The target is a DUF7700 domain-containing protein from a Gammaproteobacteria bacterium.

Target sequence: MPADTTTLDMIEAGDLLFAVEYRHVGSEEGPSVHVFGEIDGTQEEILRFDCFNKAPHYHYGFSYIDQPAIPIDTTAVGDPLEWVCGRIQKRLPEMLTKAGAPMLSASCDPERLEEVAVTLEKRAHELTLDSS

Starting nanobody, numbered sequentially along the chain: QVQLQESGGGLVQAGGSLRLSCAASGNVYRIPYSGWYRQAPGKEREFVAGISSGGSTFYADSVKGRFTISRDNAKNTVYLQMNSLKPEDTAVYYCAVIVYPDSNPRSLKSYWGQGTQVTVSS

The predicted pose of the binder on its target:
């Protein structure tokens, strides 16, 4: 399900923008973490991680129209939000490459991405608490 | 079902210290996040400090360097060590937790404590 991202507060890292929102989609709910990048003058959602309470998963958005959701295996990784923030902090260049946007890897400064991941995690926890 | 018990509040002179505790009891399998929030009269509740199960800590700018959040997983308890207290820290302090009551991720829930008063006199 596409998300409405027109009002989200964005966190910048070079040509990348990050946001988190709390979503209610069907019978699921939870934080959604968005990764955007500018491709040929157009801002595109490159990755979305839906840390939903029933079936947490993620999508590659840019290069894979109609791609199926990729499950986040909570048995293997524990809390999906912690896993997602770790991926952004430590593995984002690999995920951008798999998403078809390797040119955005130049924006993956490790120190800045650590700051981004911490900010996203805090915001996601706050949003989860507020939704109760 | 999960219940939170806060303790450790009270009256202290400026420059003093207090340690708040928040123990979670009931069906608690995992606590991905624990946090402390405070509300002074006539103000909105504000974030003070938080800790994730992965060990990341978060602090409001107004308390950095003075307050330390920690957790004891064996007791399902989160602590807030408050040093160098100021009259501006006077508030009711609430703990809040996000809990998995069992290994089913569909059962994730948030809980709030009843609050404990902290009063810092000058």
């Amino acid at each position: 399900m596409p998300a409405d991202t027109t009002t989200l507060d964005m966190i910048e890292a070079g040509d990348l923008l990050f946001a988190v929102e709390y979503r209610h989609v069907g019978s699921e709910e939870g934080p959604s973490v968005h990764v955007f990048g500018e491709i040929d003058g157009t801002q595109e959602e490159i990755l979305r991680f839906d840390c939903f309470n029933k079936a947490p998963h993620y999508h590659y958005g840019f290069s894979y129209i109609d791609q199926p959701a990729i499950p986040i295996d909570t048995t293997a990784v524990g809390d999906p939000l912690e896993w997602v923030c770790g991926r952004i902090q430590k593995r984002l260049p690999e995920m951008l490459t798999k998403a078809g946007a390797p040119m955005l890897s130049a924006s993956c400064d490790p120190e800045r991405l650590e700051e981004v991941a911490v900010t996203l995690e805090k915001r996601a926890h706050e949003l989860t608490l507020d939704s109760s | 079902q999960v219940q939170l018990q806060e303790s450790g509040g009270g009256l202290v002179q400026a420059g003093g210290s207090l340690r708040l505790s928040c123990a979670a009891s009931g069906n608690v399998y995992r606590i991905p996040y624990s946090g402390w929030y405070r509300q002074a009269p006539g103000k909105e509740r504000e974030f003070v400090a938080g800790i994730s199960s992965g060990g990341s800590t978060f602090y409001a700018d107004s308390v950095k360097g003075r307050f330390t959040i920690s957790r004891d997983n064996a007791k399902n308890t989160v602590y807030l060590q408050m040093n160098s207290l100021k009259p501006e820290d006077t508030a009711v302090y609430y703990c809040a937790v996000i809990v998995y009551p069992d290994s089913n991720p569909r059962s994730l829930k948030s809980y709030w404590g009843q609050g404990t008063q902290v009063t810092v006199s000058s």

All structures and binding outcomes here are model predictions, and experiments might show otherwise.

The first trial changed serine 52 to methionine, serine 53 to glycine and glycine 54 to tyrosine in CDR2, and isoleucine 98 to phenylalanine in CDR3. Ser53 had hydrogen-bonded to the target's Glu82, its two neighbours had only grazed the target, and Ile98 had rested against the target's helical His125, Thr128 and Leu129. Predicted affinity was far lower than for the starting design, which remained the template, the best design so far. No reliable complex emerged. The lost hydroxyl or the added bulk could have been responsible.

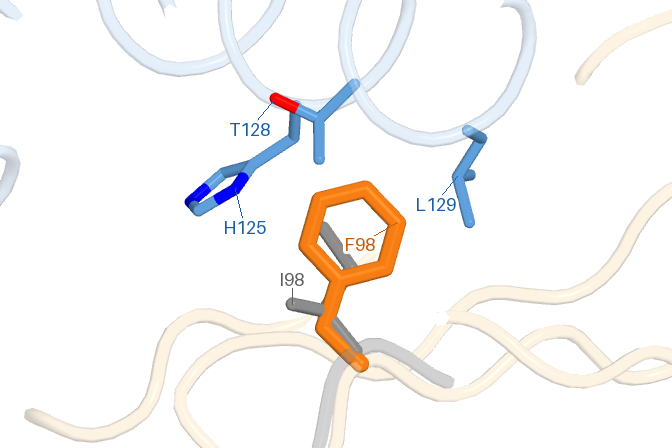
Isoleucine 98 to phenylalanine, laid onto the earlier pose near the target's His125, Thr128 and Leu129, with the old side chain gray, the new one orange and target residues blue. Here and below, any dashes link polar atoms that lie close in one sampled model; a bond that most other predictions lack is treated as absent in the text.

The second trial changed arginine 30 to serine, serine 56 to glycine, isoleucine 98 to leucine and tyrosine 100 to glutamate. Arg30 in CDR1 and Ser56 in CDR2 had been marginal contacts, whereas Ile98 lay on the helix and Tyr100 in CDR3 hydrogen-bonded to the target's Asp79. With these swaps, the binder was predicted to bind far worse, and the template stayed. The variant could not be placed with confidence. Glu100 may have been repelled by Asp79, though no swap was isolated.

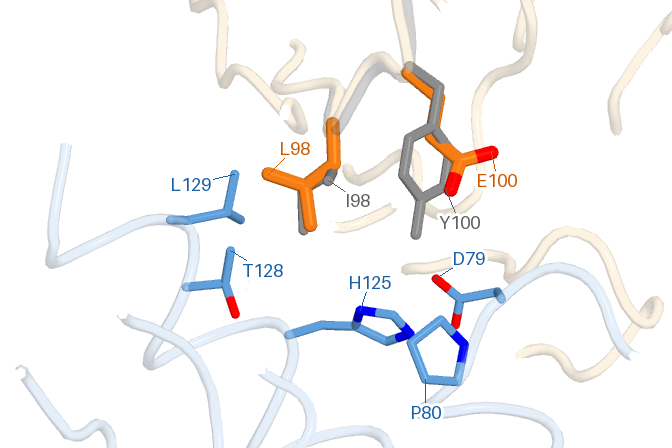
Isoleucine 98 to leucine and tyrosine 100 to glutamate, laid onto the earlier pose near the target's Asp79, His125, Thr128 and Leu129.

The third trial changed phenylalanine 58 to tyrosine in CDR2, where the ring had lain against the target's helical Val118, Glu121 and Lys122. The modelled hold was neither firmer nor looser than the template's, and the swap was not kept. Tyr58 still met Val118 and Lys122, though not Glu121. The shared ring probably did most of the work.

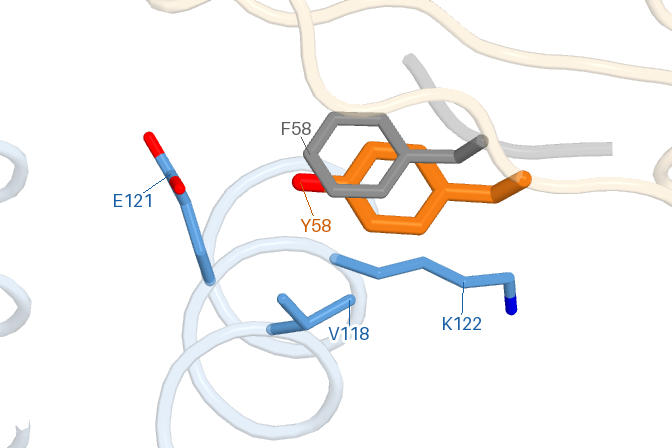
Phenylalanine 58 to tyrosine beside the target's Val118, Glu121 and Lys122.

The fourth trial changed serine 53 to lysine and phenylalanine 58 to leucine, replacing the partner of the target's Glu82 and the ring on its Val118, Glu121 and Lys122. The variant was predicted to bind far worse than the template and was dropped. It had no dependable binding position. Lysine complements glutamate in charge, but may have been too long here, and leucine offered less surface than the ring.

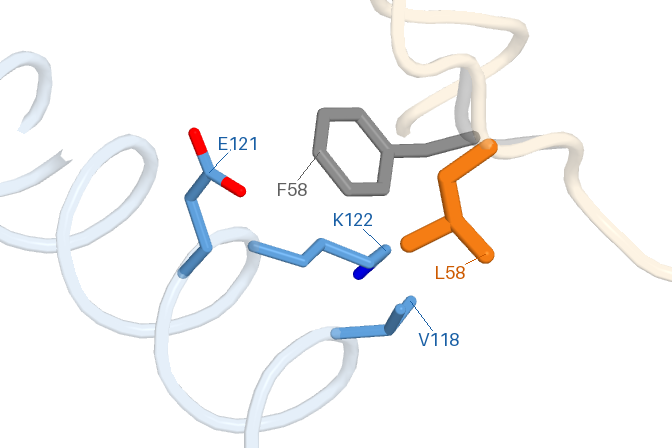
Phenylalanine 58 to leucine, laid onto the earlier pose near the target's Val118, Glu121 and Lys122.

The fifth trial changed phenylalanine 58 to arginine, altering only the residue that covered the target's Val118, Glu121 and Lys122. One would expect this variant to bind far more weakly than the template, which was retained. No convincing complex formed. A flexible, charged side chain probably made a poor cover for valine and the hydrocarbon stem of lysine.

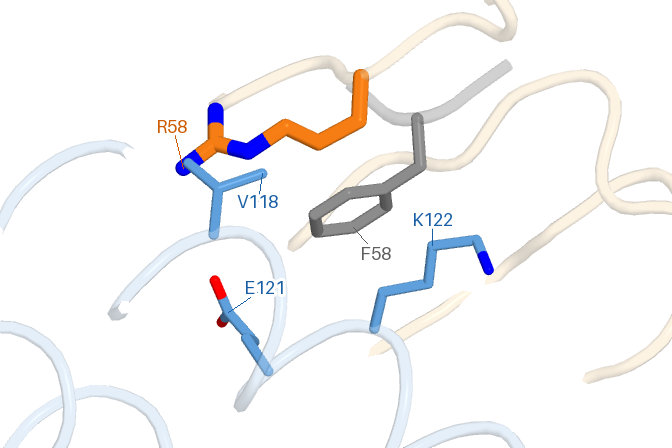
Phenylalanine 58 to arginine beside the target's Val118, Glu121 and Lys122.

The sixth trial changed proline 105 to serine and serine 107 to aspartate in CDR3. Pro105 had brushed the target's Asn53 and Thr74, and Ser107 had made no lasting contact. Predicted affinity was higher, and the variant became the template. Ser105 stood clear, while Asp107 hydrogen-bonded to Asn53 in a target loop. The binder's Arg106 left the target's Lys54 and hydrogen-bonded to Thr74. Removing proline may have freed the loop to make these bonds, but the swaps were not separated.

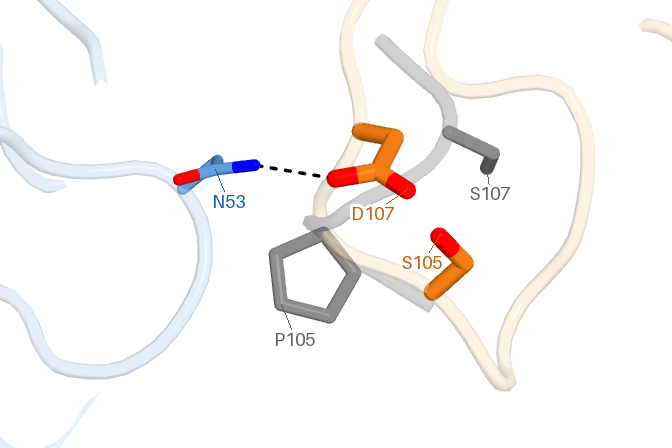
Proline 105 to serine and serine 107 to aspartate near the target's Asn53, with the old binder laid onto the new pose.

The seventh trial changed leucine 108 to lysine in CDR3, where leucine had only grazed the target's Thr128. With this swap, the binder was predicted to bind better, and it was carried forward. Lys108 formed a salt bridge with the target's Asp79. The gain probably came from turning an underused hydrophobic position into a partner for an acidic loop residue.

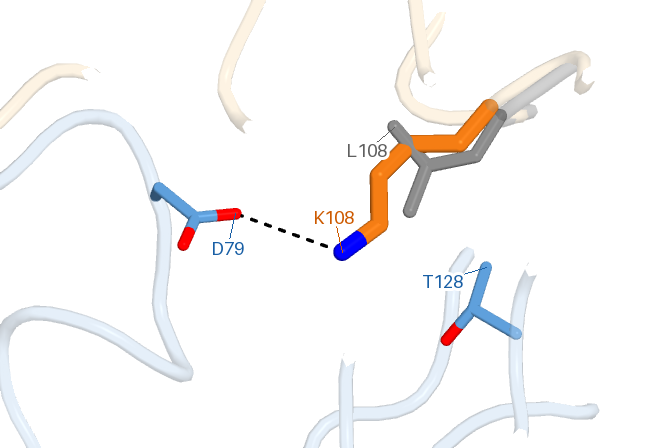
Leucine 108 to lysine with the target's Asp79 and Thr128.

The eighth trial changed proline 32 to serine in CDR1, and tyrosine 100 to phenylalanine, arginine 106 to alanine and serine 110 to glycine in CDR3. On the target, Pro32 had skimmed Asp79 and His125, Tyr100 had hydrogen-bonded to Asp79, Arg106 had leaned on Thr74, and Ser110 had touched Leu129 and hydrogen-bonded to Ser132. The modelled hold was firmer, and all four swaps entered the template.

Ser32 remained peripheral, Phe100 lay against Asp79, Ala106 nestled among the target's Asn53, Pro56 and Pro80, and Gly110 bonded to Ser132 through its backbone. The binder's framework Arg45 gained a salt bridge with the target's Asp130, and Ser105 met its Gly78, while the binder's Tyr37 and Asp107 lost hydrogen bonds to Glu126 and Asn53. Smaller side chains may have let CDR3 settle closer, though no single swap could be credited.

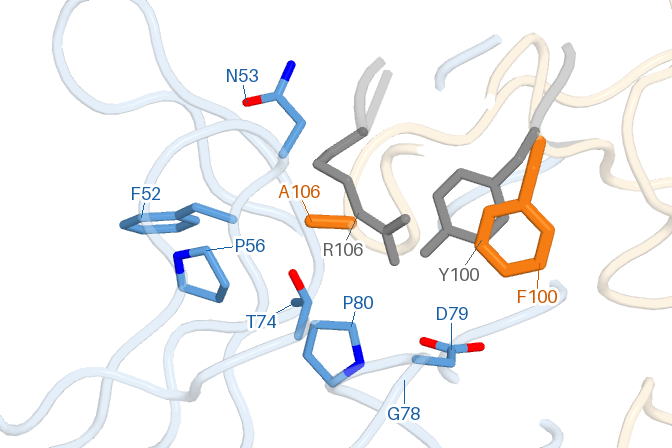
Arginine 106 to alanine and tyrosine 100 to phenylalanine near the target's Asn53, Pro56, Thr74, Asp79 and Pro80.

The ninth trial changed serine 52 to tyrosine in CDR2 and valine 97 to tryptophan in CDR3. Ser52 had lightly touched the target's Glu82, Glu121 and His125, and Val97 its Leu129. The variant was predicted to bind far worse, so the template stood. Tyr52 pressed on Glu121 and His125, Trp97 stayed marginal, and CDR3 added contacts with the target's Asn53 and Asp79, while the binder's Phe58 lost Glu121. These contacts did not explain so large a decline.

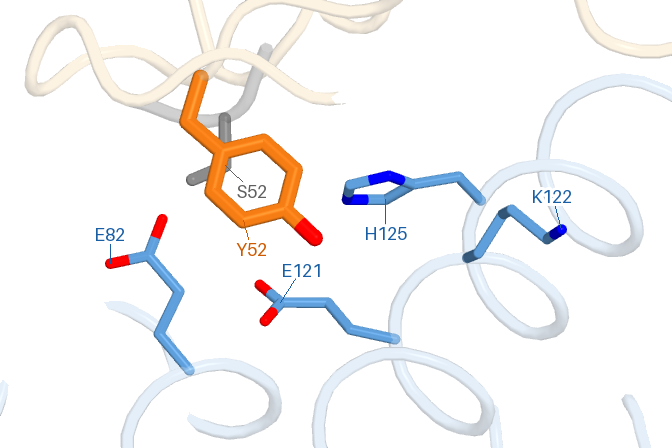
Serine 52 to tyrosine near the target's Glu82, Glu121, Lys122 and His125.

The tenth trial changed glycine 54 to phenylalanine, phenylalanine 58 to leucine, aspartate 107 to glutamate and glycine 110 to lysine. Gly54 and Asp107 had grazed the target's Glu82 and Asn53, Phe58 had covered the helix around Val118, and Gly110 had bonded to Ser132. One would expect weaker binding than the template's, and the swaps were discarded. Phe54 met Glu82, Glu107 made a backbone bond with Asn53, and Lys110 touched Leu129 and bonded to Thr128 and Ser131. The binder's Arg30 and Ser32 also gained polar partners. Leu58, however, missed Glu121, and Ser105 left the target's Gly78. The additions apparently failed to repay the disturbance.

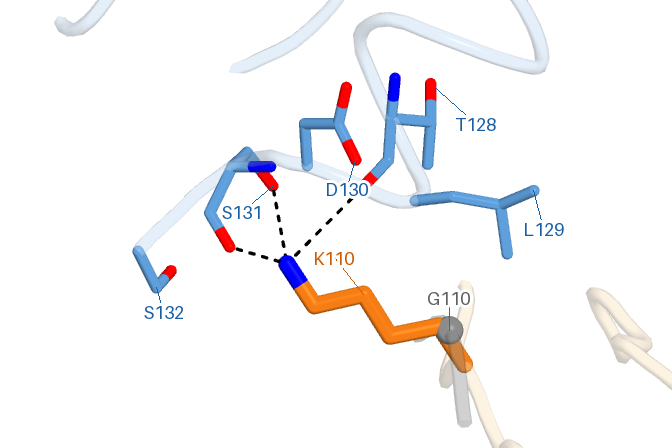
Glycine 110 to lysine beside the target's Thr128 through Ser132.

The eleventh trial changed lysine 109 to arginine in CDR3, at a position just within reach of the target's Ser132. Predicted affinity was similar, and the template was unchanged. Arg109 made the same faint contact, so exchanging one positive side chain for another at this edge probably mattered little.

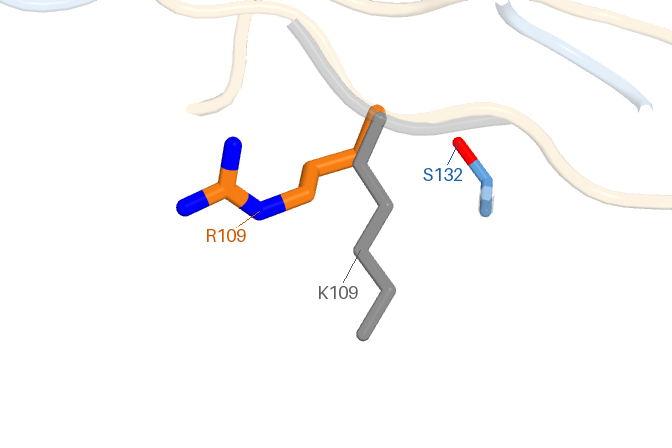
Lysine 109 to arginine near the target's Ser132.

The twelfth trial changed tyrosine 33 to phenylalanine, serine 52 to alanine, phenylalanine 100 to glycine and aspartate 107 to serine. Tyr33 in CDR1 had rested on the target's His125 and Leu129, and Phe100 on its Asp79, while Ser52 and Asp107 had touched only lightly. With these swaps, the binder was predicted to bind worse, and none was kept. Ala52 met the target's Glu82 and Ser107 bonded to its Asn53, but Phe33 lost Leu129 and Gly100 made no lasting contact. The binder's Ser105 and Ala106 also lost loop contacts. Thinner packing was the likely cost.

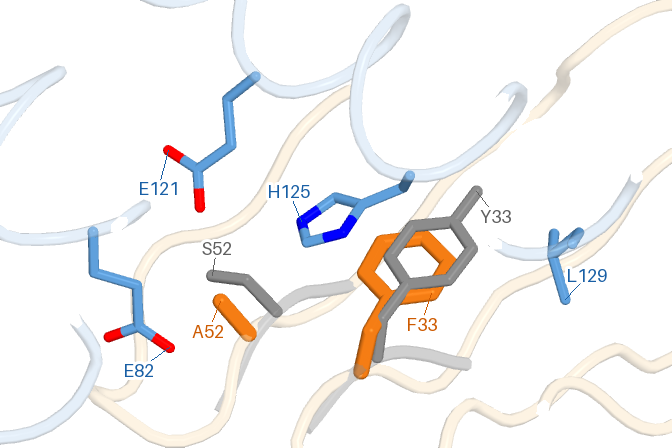
Tyrosine 33 to phenylalanine and serine 52 to alanine near the target's Glu82, Glu121, His125 and Leu129.

The thirteenth trial changed serine 56 to asparagine at a CDR2 position with no stable target contact. The modelled hold was about as firm as before, and the template stayed. Asn56 hydrogen-bonded to the target's Glu121 and the binder's Tyr37 regained its bond to Glu126, but Arg45 lost its salt bridge with Asp130. Gains and losses may have cancelled.

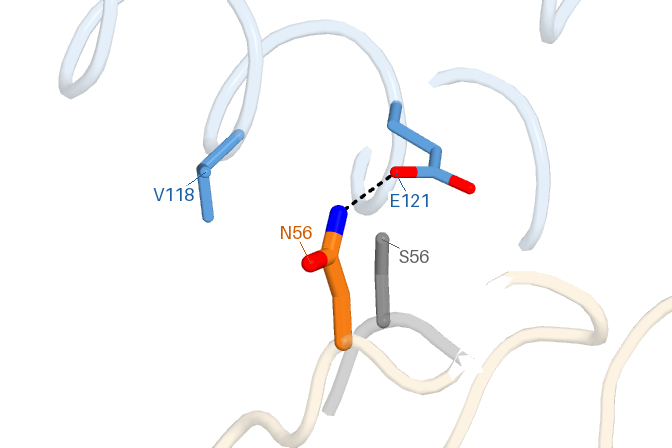
Serine 56 to asparagine near the target's Val118 and Glu121.

The fourteenth trial changed tyrosine 33 to leucine, phenylalanine 58 to tryptophan, valine 97 to methionine and lysine 109 to glutamine. Both rings had lain along the target helix running from Val118 to Leu129, whereas Val97 and Lys109 had been peripheral. The variant was predicted to bind far worse than the template and was set aside. Its placement was unresolved. Removing one ring and enlarging the other may have spoiled the fit.

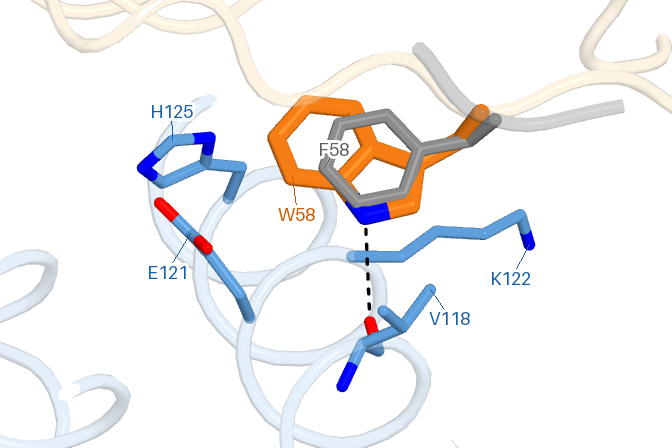
Phenylalanine 58 to tryptophan near the target's Val118, Glu121, Lys122 and His125.

The fifteenth trial changed serine 34 to alanine in CDR1 and serine 56 to threonine in CDR2. Neither serine had held a steady contact. One would expect this variant to bind about as tightly as the template, which was retained. Ala34 stayed clear, Thr56 reached the target's Val118, and the binder's Tyr37 bonded to Glu126. Position 56 again seemed tolerant, with a new contact that earned little.

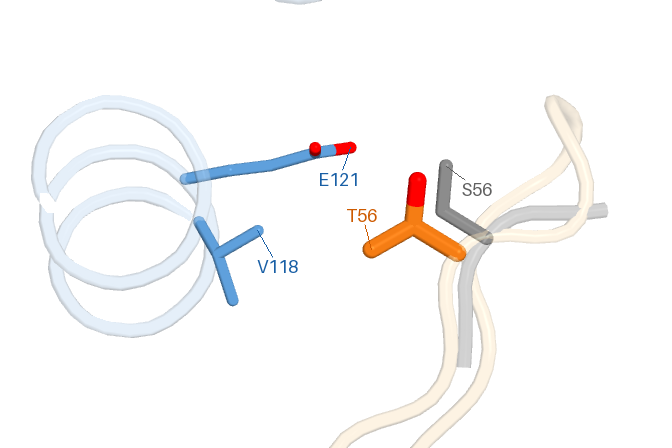
Serine 56 to threonine near the target's Val118 and Glu121.

The sixteenth trial changed serine 56 to isoleucine, alanine 96 to leucine, alanine 106 to leucine and aspartate 107 to glutamate. Ser56 and Asp107 had made little or no contact, but in CDR3 Ala96 had sat against the target's Leu129, and Ala106 against its Asn53, Pro56 and Pro80. Predicted affinity was far lower, and the template stood. No trustworthy arrangement was found. Leucine may have crowded either alanine site in the template's fit.

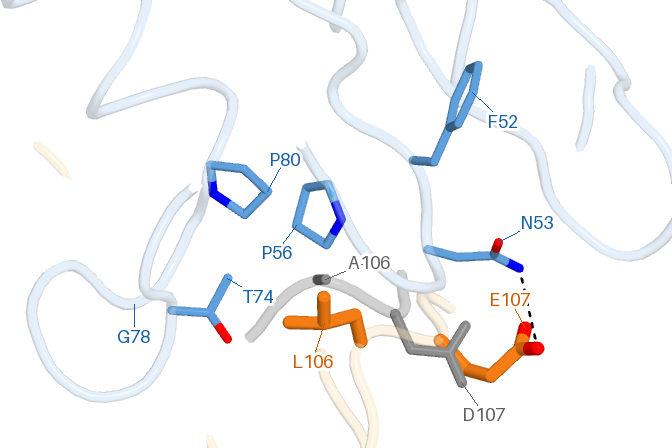
Alanine 106 to leucine and aspartate 107 to glutamate near the target's Asn53, Pro56 and Pro80.

The seventeenth trial changed serine 53 to arginine, isoleucine 98 to valine, lysine 109 to isoleucine and glycine 110 to serine. On the target, Ser53 had bonded to Glu82, Ile98 had covered His125, Thr128 and Leu129, and Lys109 and Gly110 had adjoined Ser132. With these swaps, the binder was predicted to bind far worse, and they were dropped. The complex was again ill-defined, as in every variant replacing Ser53 or Ile98. Both probably mattered, although neither was changed alone.

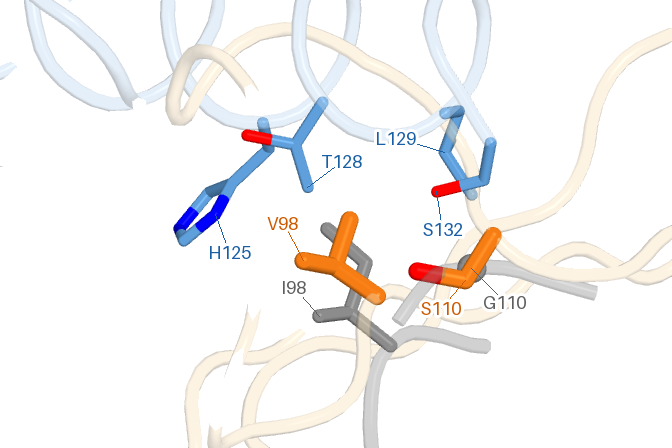
Isoleucine 98 to valine and glycine 110 to serine, laid onto the earlier pose near the target's His125, Thr128, Leu129 and Ser132.

The eighteenth trial changed serine 105 to glutamate and tyrosine 111 to phenylalanine in CDR3. Ser105 had rested on the target's Gly78, and Tyr111 had brushed its Leu129. The modelled hold was essentially unchanged, and the template stayed. Glu105 kept Gly78 and bonded to the backbone of Asp79, while Phe111 remained marginal. The binder's Tyr37 and Asp107 also gained contacts. Bringing a negative charge near Asp79 may have offset these additions.

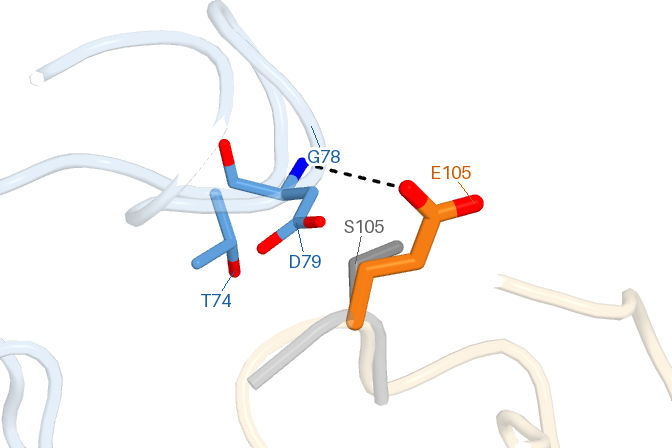
Serine 105 to glutamate near the target's Thr74, Gly78 and Asp79.

The best design was the template from the eighth trial, predicted to bind far better than the start through a confidently modelled interface. It carried Ser32, Phe100, Ser105, Ala106, Asp107, Lys108 and Gly110.

Final sequence: QVQLQESGGGLVQAGGSLRLSCAASGNVYRISYSGWYRQAPGKEREFVAGISSGGSTFYADSVKGRFTISRDNAKNTVYLQMNSLKPEDTAVYYCAVIVFPDSNSADKKGYWGQGTQVTVSS

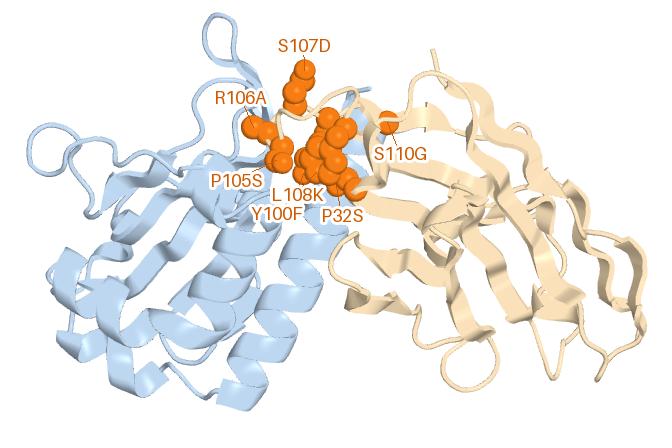
The final complex, with the target pale blue, the binder pale orange and side chains that differ from the start as orange spheres.

The predictions favored a binder that covered the target helix from Val118 to Asp130 with well-fitted, largely hydrophobic side chains. The binder's Tyr33, Tyr37, Ala96, Ile98 and Trp112 gathered around the target's Leu129, Phe47 met Lys122, and position 58 was best served by phenylalanine or tyrosine. The target's acidic residues were met by a small hydroxyl at binder position 53 for Glu82, arginine at 45 for Asp130 and lysine at 108 for Asp79, the only improvement traced to a single swap. In CDR3, the favored combination had a ring at 100 and small residues at 105, 106 and 110, although glutamate was tolerated at 105.

The predictions disfavored arginine at 58 and, less certainly because the swaps came in groups, replacing Ser53 or Ile98, removing the rings at 33 or 100, and adding bulk at 52, 54, 96, 97 or 106. Extra contacts at the rim did not by themselves improve predicted binding.